A binder for this site on the molybdopterin synthase sulfur carrier subunit from Chloroflexota faces a surface of mixed chemistry. Hydrophobic side chains on the target's strands lie among polar and charged groups, while the neighbouring C-terminal tail ends in glycines that offer only backbone to hold.

Target sequence: MSGYSVNHIKLLFFATIRDRIGMKSLELDVPSDMTVKKLKEKLAEEYPGLKDSMKSVLIAVNHEYAFDEAILPGDAEIALFPPVSGG

Starting design, a helical minibinder of 91 residues: MKRRRARRIIKRLVRENGSEGRDFLLAAVVNYELYRRAGRDNVEELAEAFVRAFRDDFDFDPDDDPYVIFLAALDLYEKLSENPNNYDFDR

Backbone model:
């Protein structure tokens, strides 16, 4: 109880990520220790159409590129976009 | 001439789309870095693929040159990283 806190975050989906999930944005509550890696795993589990995309997706947290180990701050805006180098 | 138009397009994109516009600039930089690290050097090909991938997000005019648009995005991101308040959106 007192050791738990929840952060509200907003996800923005771009390009093929947007097409595959069928929405431009999604707001949700996550544990305060949620990482980028765990967020990708959550999305892949809840949205099976994104499972393959989450293996290569690029993540920005509040307009800065973020690695898997980054912890999501409260009220974070998370942008998800694909790499286009596969061409 | 094309560079001036591409700069106006990108500045308007950031002004009109707020945080999504800034995320577009970051996406361009990250994809450019991934492309370079993969040992690839055809930036015009990357620019075409990138602008096509984001066309539905930002409604780019098909007559606009994706190469100069992509370069303008990289340039603006660099300027904003040096001074986040130095948006040249003035008339």
């Amino acid at each position: 109880m007192s050791g738990y806190s929840v952060n509200h975050i907003k996800l923005l989906f771009f390009a093929t990520i947007r097409d595959r999930i069928g929405m431009k944005s999604l707001e949700l509550d996550v544990p305060s220790d949620m990482t980028v890696k765990k967020l990708k795993e959550k999305l892949a589990e809840e949205y099976p159409g994104l499972k393959d995309s989450m293996k290569s997706v690029l993540i920005a947290v509040n307009h800065e590129y973020a690695f898997d180990e980054a912890i999501l701050p409260g009220d974070a805006e998370i942008a998800l976009f694909p790499p286009v180098s596969g061409g | 001439m094309k560079r001036r138009r591409a700069r106006r397009i990108i500045k308007r994109l950031v002004r009109e789309n707020g945080s999504e516009g800034r995320d577009f600039l970051l996406a361009a930089v990250v994809n450019y870095e991934l492309y370079r690290r993969a040992g690839r050097d055809n930036v015009e090909e990357l620019a075409e693929a990138f602008v096509r991938a984001f066309r539905d997000d930002f409604d780019f005019d098909p007559d606009d040159d994706p190469y100069v648009i992509f370069l303008a995005a990289l340039d603006l991101y660099e300027k904003l990283s040096e001074n986040p308040n130095n948006y040249d959106f003035d008339r």

The binder meets the site mainly through its second and third helices. Each variant is made from the best design so far, the incumbent, and compared with it. All structures and effects on binding are computed, so they are plausible estimates rather than measurements.

## Variant 1: L26V

The L26V substitution is predicted to enhance affinity for the target. In the binder's second helix, Leu26 lies against target Ala60, His63 and Glu64, whereas the shorter valine touches only His63. Binder Arg40 also loses its hydrogen bond to the backbone of target Ser85. These losses do not explain the gain. L26V is carried forward.

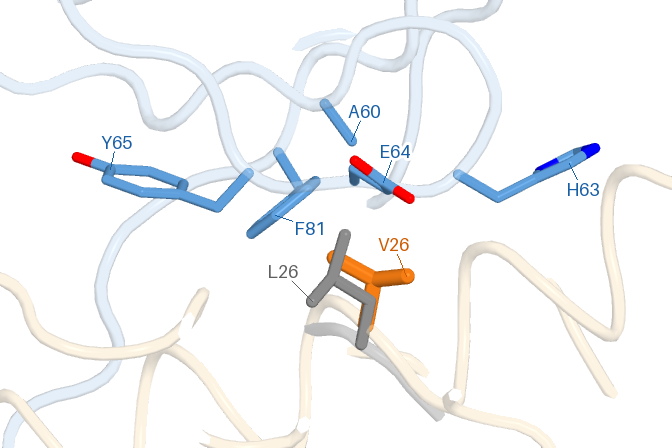
L26V near target Ala60, His63 and Glu64, with the old side chain gray, the new one orange and target residues blue. The close-ups each come from a single predicted structure, whose polar contacts are dashed; some don't hold up in repeat predictions, and the text doesn't count them.

## Variant 2: A27W+R40Y+F54W

If A27W+R40Y+F54W goes ahead, the incumbent is expected to remain by far the better binder. In the incumbent, Ala27 rests on target Phe81, Phe54 on target Phe14, Ala15 and Phe81, and loop residue Arg40 hydrogen-bonds to the backbone of target Gly86. The variant cannot be placed reliably on the target. Two bulky indoles may crowd the area around Phe81, but no substitution is tested alone.

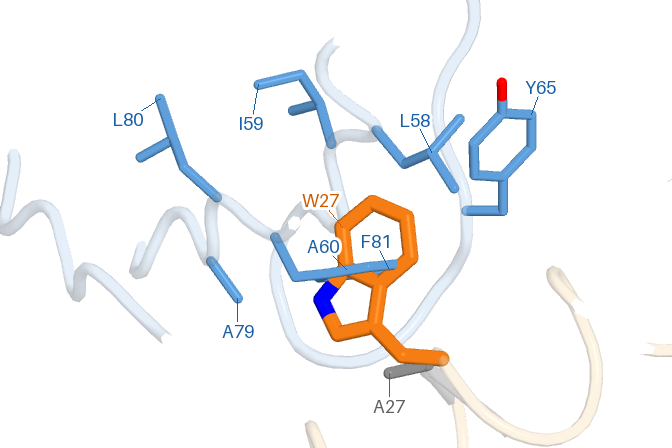
A27W near target Leu58, Ala60 and Phe81, with the variant laid onto the incumbent's pose.

## Variant 3: E45I+L46P+A49L

When E45I+L46P+A49L is introduced into the incumbent's third helix, modelled binding is greatly weakened. Binder Glu45 lies along target Gly86 and Gly87, hydrogen-bonding to the latter's backbone; isoleucine makes no lasting contact. Binder positions 46 and 49 only graze the tail, before and after. Proline lacks the amide hydrogen that a helix relies on and may distort this one, although its share of the loss is unresolved.

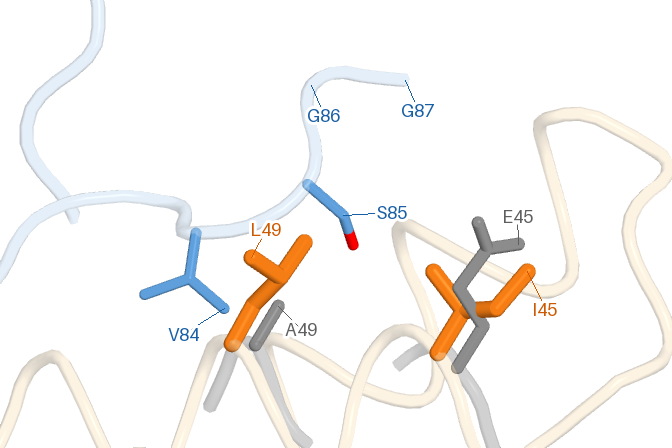
A49L and E45I beside the target's tail, from Val84 to Gly87.

## Variant 4: D57Y

In predicted binding, the D57Y variant is impaired. Asp57, in the binder's third helix, touches target Phe14, hydrogen-bonds to the backbone of Ala15 and forms a salt bridge with Arg18. Tyrosine leans on Phe14 and Arg18 but makes neither polar link. Losing the carboxylate probably outweighs a new contact between binder Val26 and target Ala60, and the relief of a like-charge approach between binder Asp56 and target Asp19.

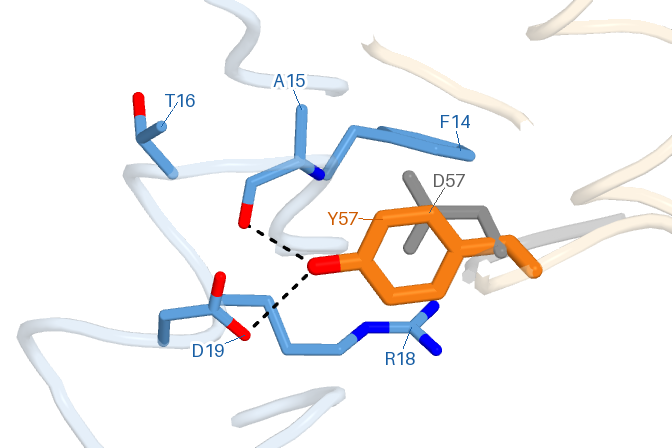
D57Y with target Phe14, Ala15, Arg18 and Asp19.

## Variant 5: D23S

The D23S substitution is computed to be about neutral with respect to affinity. Asp23, in the binder's second helix, contacts target Phe14 and Ala79 and hydrogen-bonds to His63, but sits near the negative charge of target Glu77. Serine keeps only the Phe14 contact, and binder Asp56 again parts from target Asp19. Reduced repulsion may offset the lost interactions. The incumbent stands.

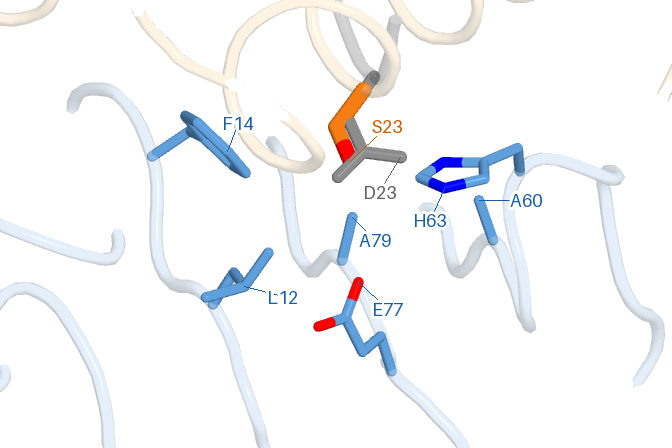
D23S among target Phe14, His63, Glu77 and Ala79.

## Variant 6: V26Q

If V26Q is made, the incumbent is predicted to be much the better binder. Binder Val26 touches target His63, and glutamine reaches Glu64 as well, so the contacts alone do not account for the drop. Both leucine and glutamine fare worse than valine, suggesting that a compact side chain fits best; partly burying an amide may add a desolvation cost.

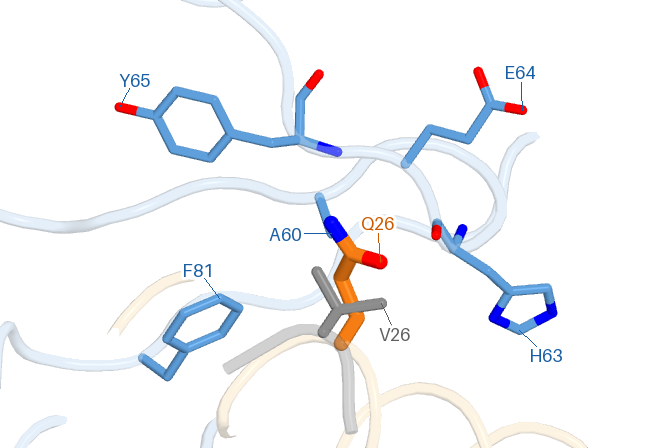
V26Q beside target His63, Glu64 and Tyr65.

## Variant 7: F89L

With F89L introduced into the incumbent, computed binding is left essentially unchanged. Phe89, in a loop near the binder's C-terminus, rests against target Tyr65, while leucine finds no stable partner. This aromatic contact appears to contribute little. The substitution is not retained.

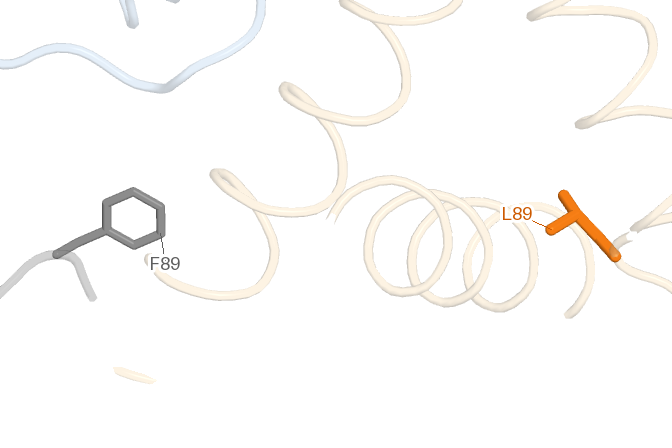
F89L with the old binder laid onto the new pose and no target residue near enough to draw.

## Variant 8: L34S

As modelled, binding of the L34S variant is severely impaired. Leu34, in the binder's second helix, meets target Leu58 on a strand, and serine loses that contact. A small polar group presumably leaves this hydrophobic surface uncovered. Binder Asp56 no longer approaches the like charge of target Asp19, but this does not rescue the variant.

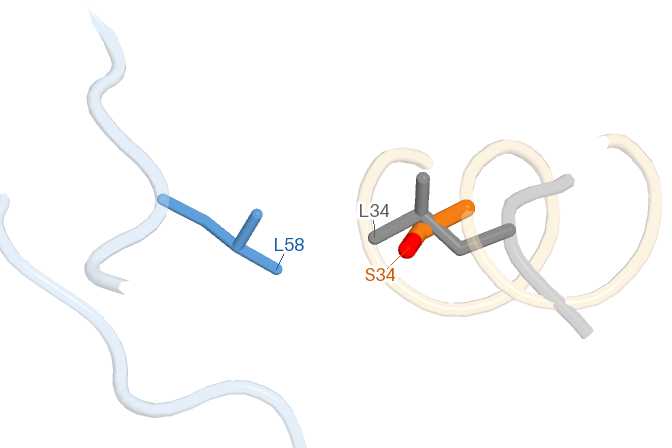
L34S opposite target Leu58.

## Variant 9: F54L

The F54L substitution is predicted to reduce affinity sharply. From the binder's third helix, Phe54 spans target Phe14, Ala15 and Phe81. With leucine, no dependable bound arrangement emerges, so its contacts are unknown. Because leucine is also hydrophobic, the likely requirement is the reach and flat face of the phenyl ring.

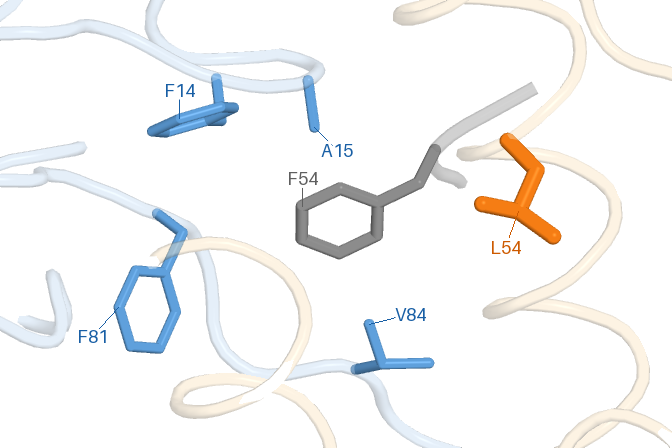
F54L near target Phe14, Ala15 and Phe81, with the variant superimposed on the incumbent's pose.

## Variant 10: S19H+D23Q+A27L

Should S19H+D23Q+A27L go ahead, the incumbent is expected to bind far better than the variant. Along the binder's second helix, His19 loses the hydrogen bond that serine makes to target Glu77. Gln23 bonds to Glu77 instead of His63 and touches target Leu12, Phe14 and His63. Binder Leu27 adds target Phe14 to alanine's contact with Phe81, while binder Glu20 loses Phe14. The larger side chains may unseat the helix, though none can be singled out.

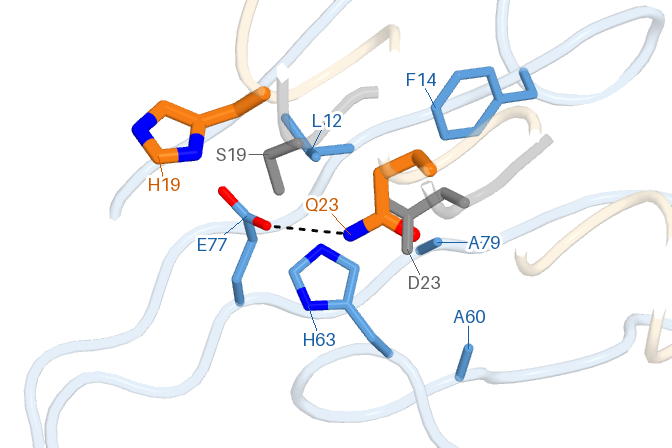
D23Q and S19H with target Leu12, Phe14, His63 and Glu77.

## Variant 11: E20V

When E20V enters the incumbent, predicted binding is weakened. Glu20, in the binder's second helix, lies against target Phe14; valine keeps this contact and adds target Leu12. The contacts leave the loss unexplained, although valine's lower helix propensity or the removal of a charge could contribute.

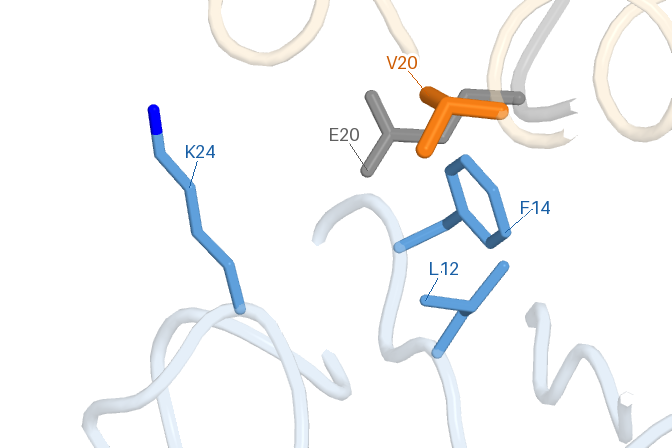
E20V near target Leu12, Phe14 and Lys24.

## Variant 12: R40Q+F54Q+D57E

In computed binding, the R40Q+F54Q+D57E variant is greatly impaired. It alters binder residues that hold the target's Gly86 backbone (Arg40), its Phe14 and Phe81 rings (Phe54), and its Ala15 backbone and Arg18 (Asp57). The resulting complex is too uncertain to describe. Given F54L, losing the ring is a plausible cause, but the other substitutions may also matter.

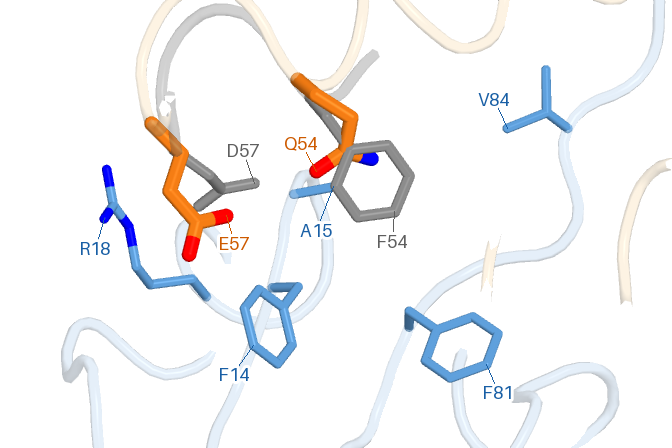
D57E and F54Q near target Phe14, Arg18 and Phe81, with the variant overlaid on the incumbent's pose.

## Variant 13: F50H

The F50H substitution is expected to reduce affinity for the target. Phe50, in the binder's third helix, covers Val84 of the target's tail, which histidine only brushes. A smaller, more polar ring is probably a poorer partner for valine, whose side chain offers no hydrogen bonds.

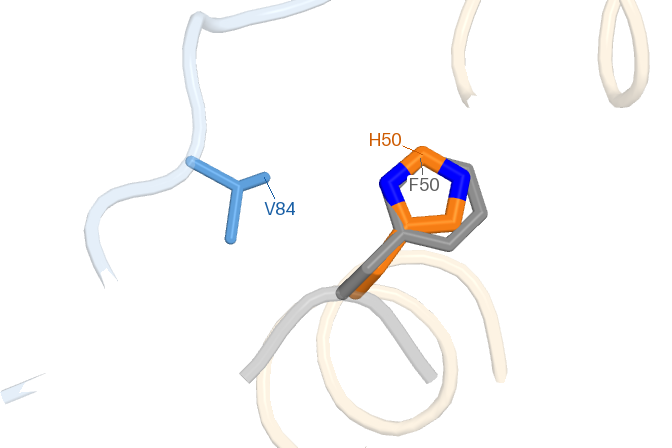
F50H beside target Val84.

## Variant 14: D23F

If D23F goes ahead, the incumbent is predicted to be outperformed. Binder Phe23 keeps aspartate's contacts with target Phe14 and Ala79 and also fits against Leu12, Ala60, Asn62, His63, Glu77 and Ile78. The hydrogen bond to His63 disappears, as do the like-charge approaches to Glu77 and between binder Asp56 and target Asp19. Since serine removes the same repulsions without benefit, the gain probably comes from filling this recess. D23F joins L26V in the incumbent.

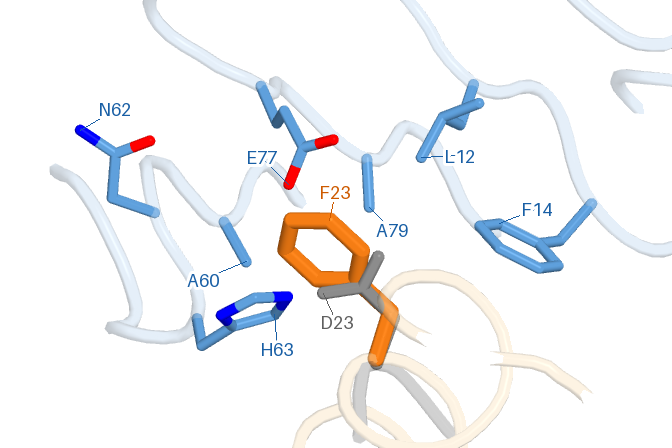
D23F among target Leu12, Phe14, Ala60, His63, Glu77 and Ala79.

## Variant 15: L34R+E44R+R52D

When L34R+E44R+R52D is introduced, modelled binding is improved. Binder Arg34 preserves leucine's contact with target Leu58, presumably through the hydrocarbon stretch that serine lacks. Positions 44 and 52 in the binder's third helix have no persistent target contact in either design, while binder Leu46 now settles against target Val84. The gain cannot be assigned to one substitution, and all three are carried forward.

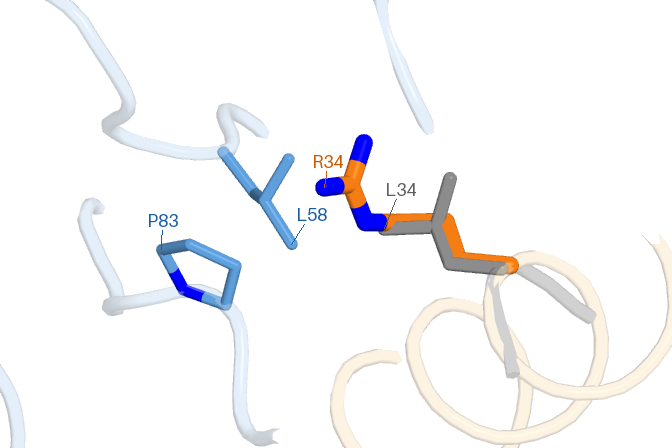
L34R with target Leu58 and Pro83.

## Variant 16: V68F

In predicted binding, the V68F variant is essentially unchanged. Position 68 lies in the binder's fourth helix, where neither valine nor phenylalanine engages the target consistently. The extra bulk seems to be tolerated, and the incumbent is kept.

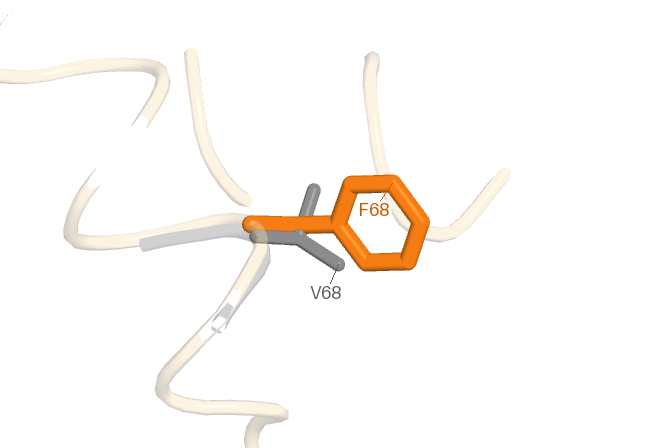
V68F, with no target residue close enough to be shown.

## Variant 17: K2S+E45R+E82A

The K2S+E45R+E82A substitutions are together about neutral for computed affinity. Binder positions 2, in a loop, and 82, in the fourth helix, stay off the interface. Binder Glu45 lies along target Gly86 and Gly87, whereas arginine only skims Gly86. A new hydrogen bond from binder Arg40 to the Gly87 backbone may compensate, or the glutamate may matter little. The variant is not adopted.

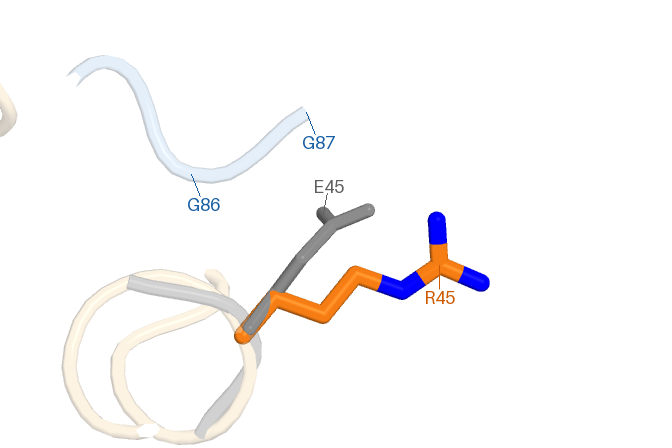
E45R beside target Gly86 and Gly87.

## Variant 18: F54L

If F54L is made in the present background, the incumbent is expected to be the better binder by a wide margin. This time the complex can be interpreted: binder Leu54 keeps target Phe14 but loses Ala15 and Phe81. Target Arg18 also loses a salt bridge with binder Glu20 and packing with binder Asp57. The phenyl ring thus appears to bridge the target's two phenylalanines and help position neighbouring contacts.

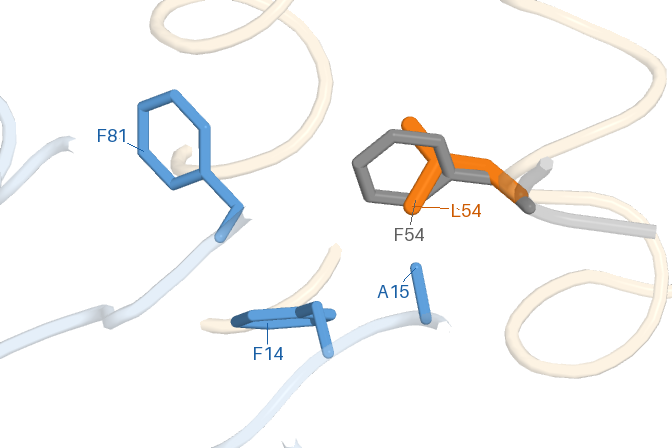
F54L with target Phe14, Ala15 and Phe81.

## The resulting design

The best design overall carries D23F+L26V+L34R+E44R+R52D and is predicted to bind far better than the starting design, with a confidently modelled interface.

Final sequence: MKRRRARRIIKRLVRENGSEGRFFLVAAVVNYERYRRAGRDNVRELAEAFVDAFRDDFDFDPDDDPYVIFLAALDLYEKLSENPNNYDFDR

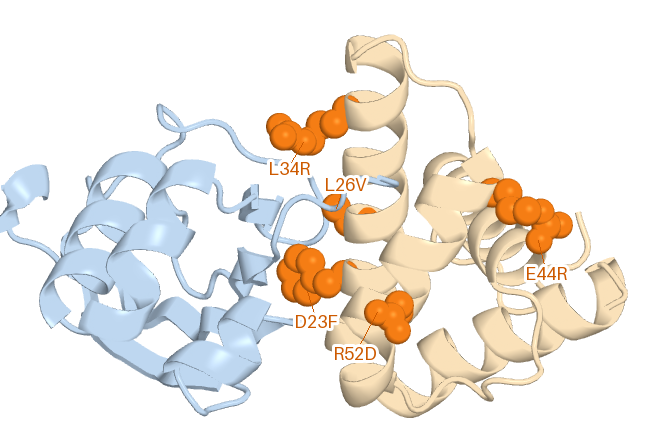
The final complex, with the target pale blue, the binder pale orange and side chains that differ from the start as orange spheres.

## What the target asks of a binder

The predictions favor an aromatic centre, with binder Phe23 in the recess lined by target Leu12, Phe14, Ala60 and Ala79, and binder Phe54 across target Phe14 and Phe81. Nearby on the binder, they favor compact valine at position 26 and possibly a small residue at 27, where larger ones are tried only in combinations. Binder position 34 appears to need enough hydrocarbon to reach target Leu58, as leucine and arginine provide, and Phe50 suits target Val84. At the polar rim, the predictions favor keeping binder Asp57, which joins target Arg18 and the Ala15 backbone, and binder Glu20, which also pairs with Arg18 in the final design.

They disfavor leucine at binder position 54, glutamine at 26, serine at 34 and histidine at 50. Proline within the third helix is also suspect, though not tested alone. Additional contact is not sufficient by itself: in these models it pays most clearly where a ring fills an available recess.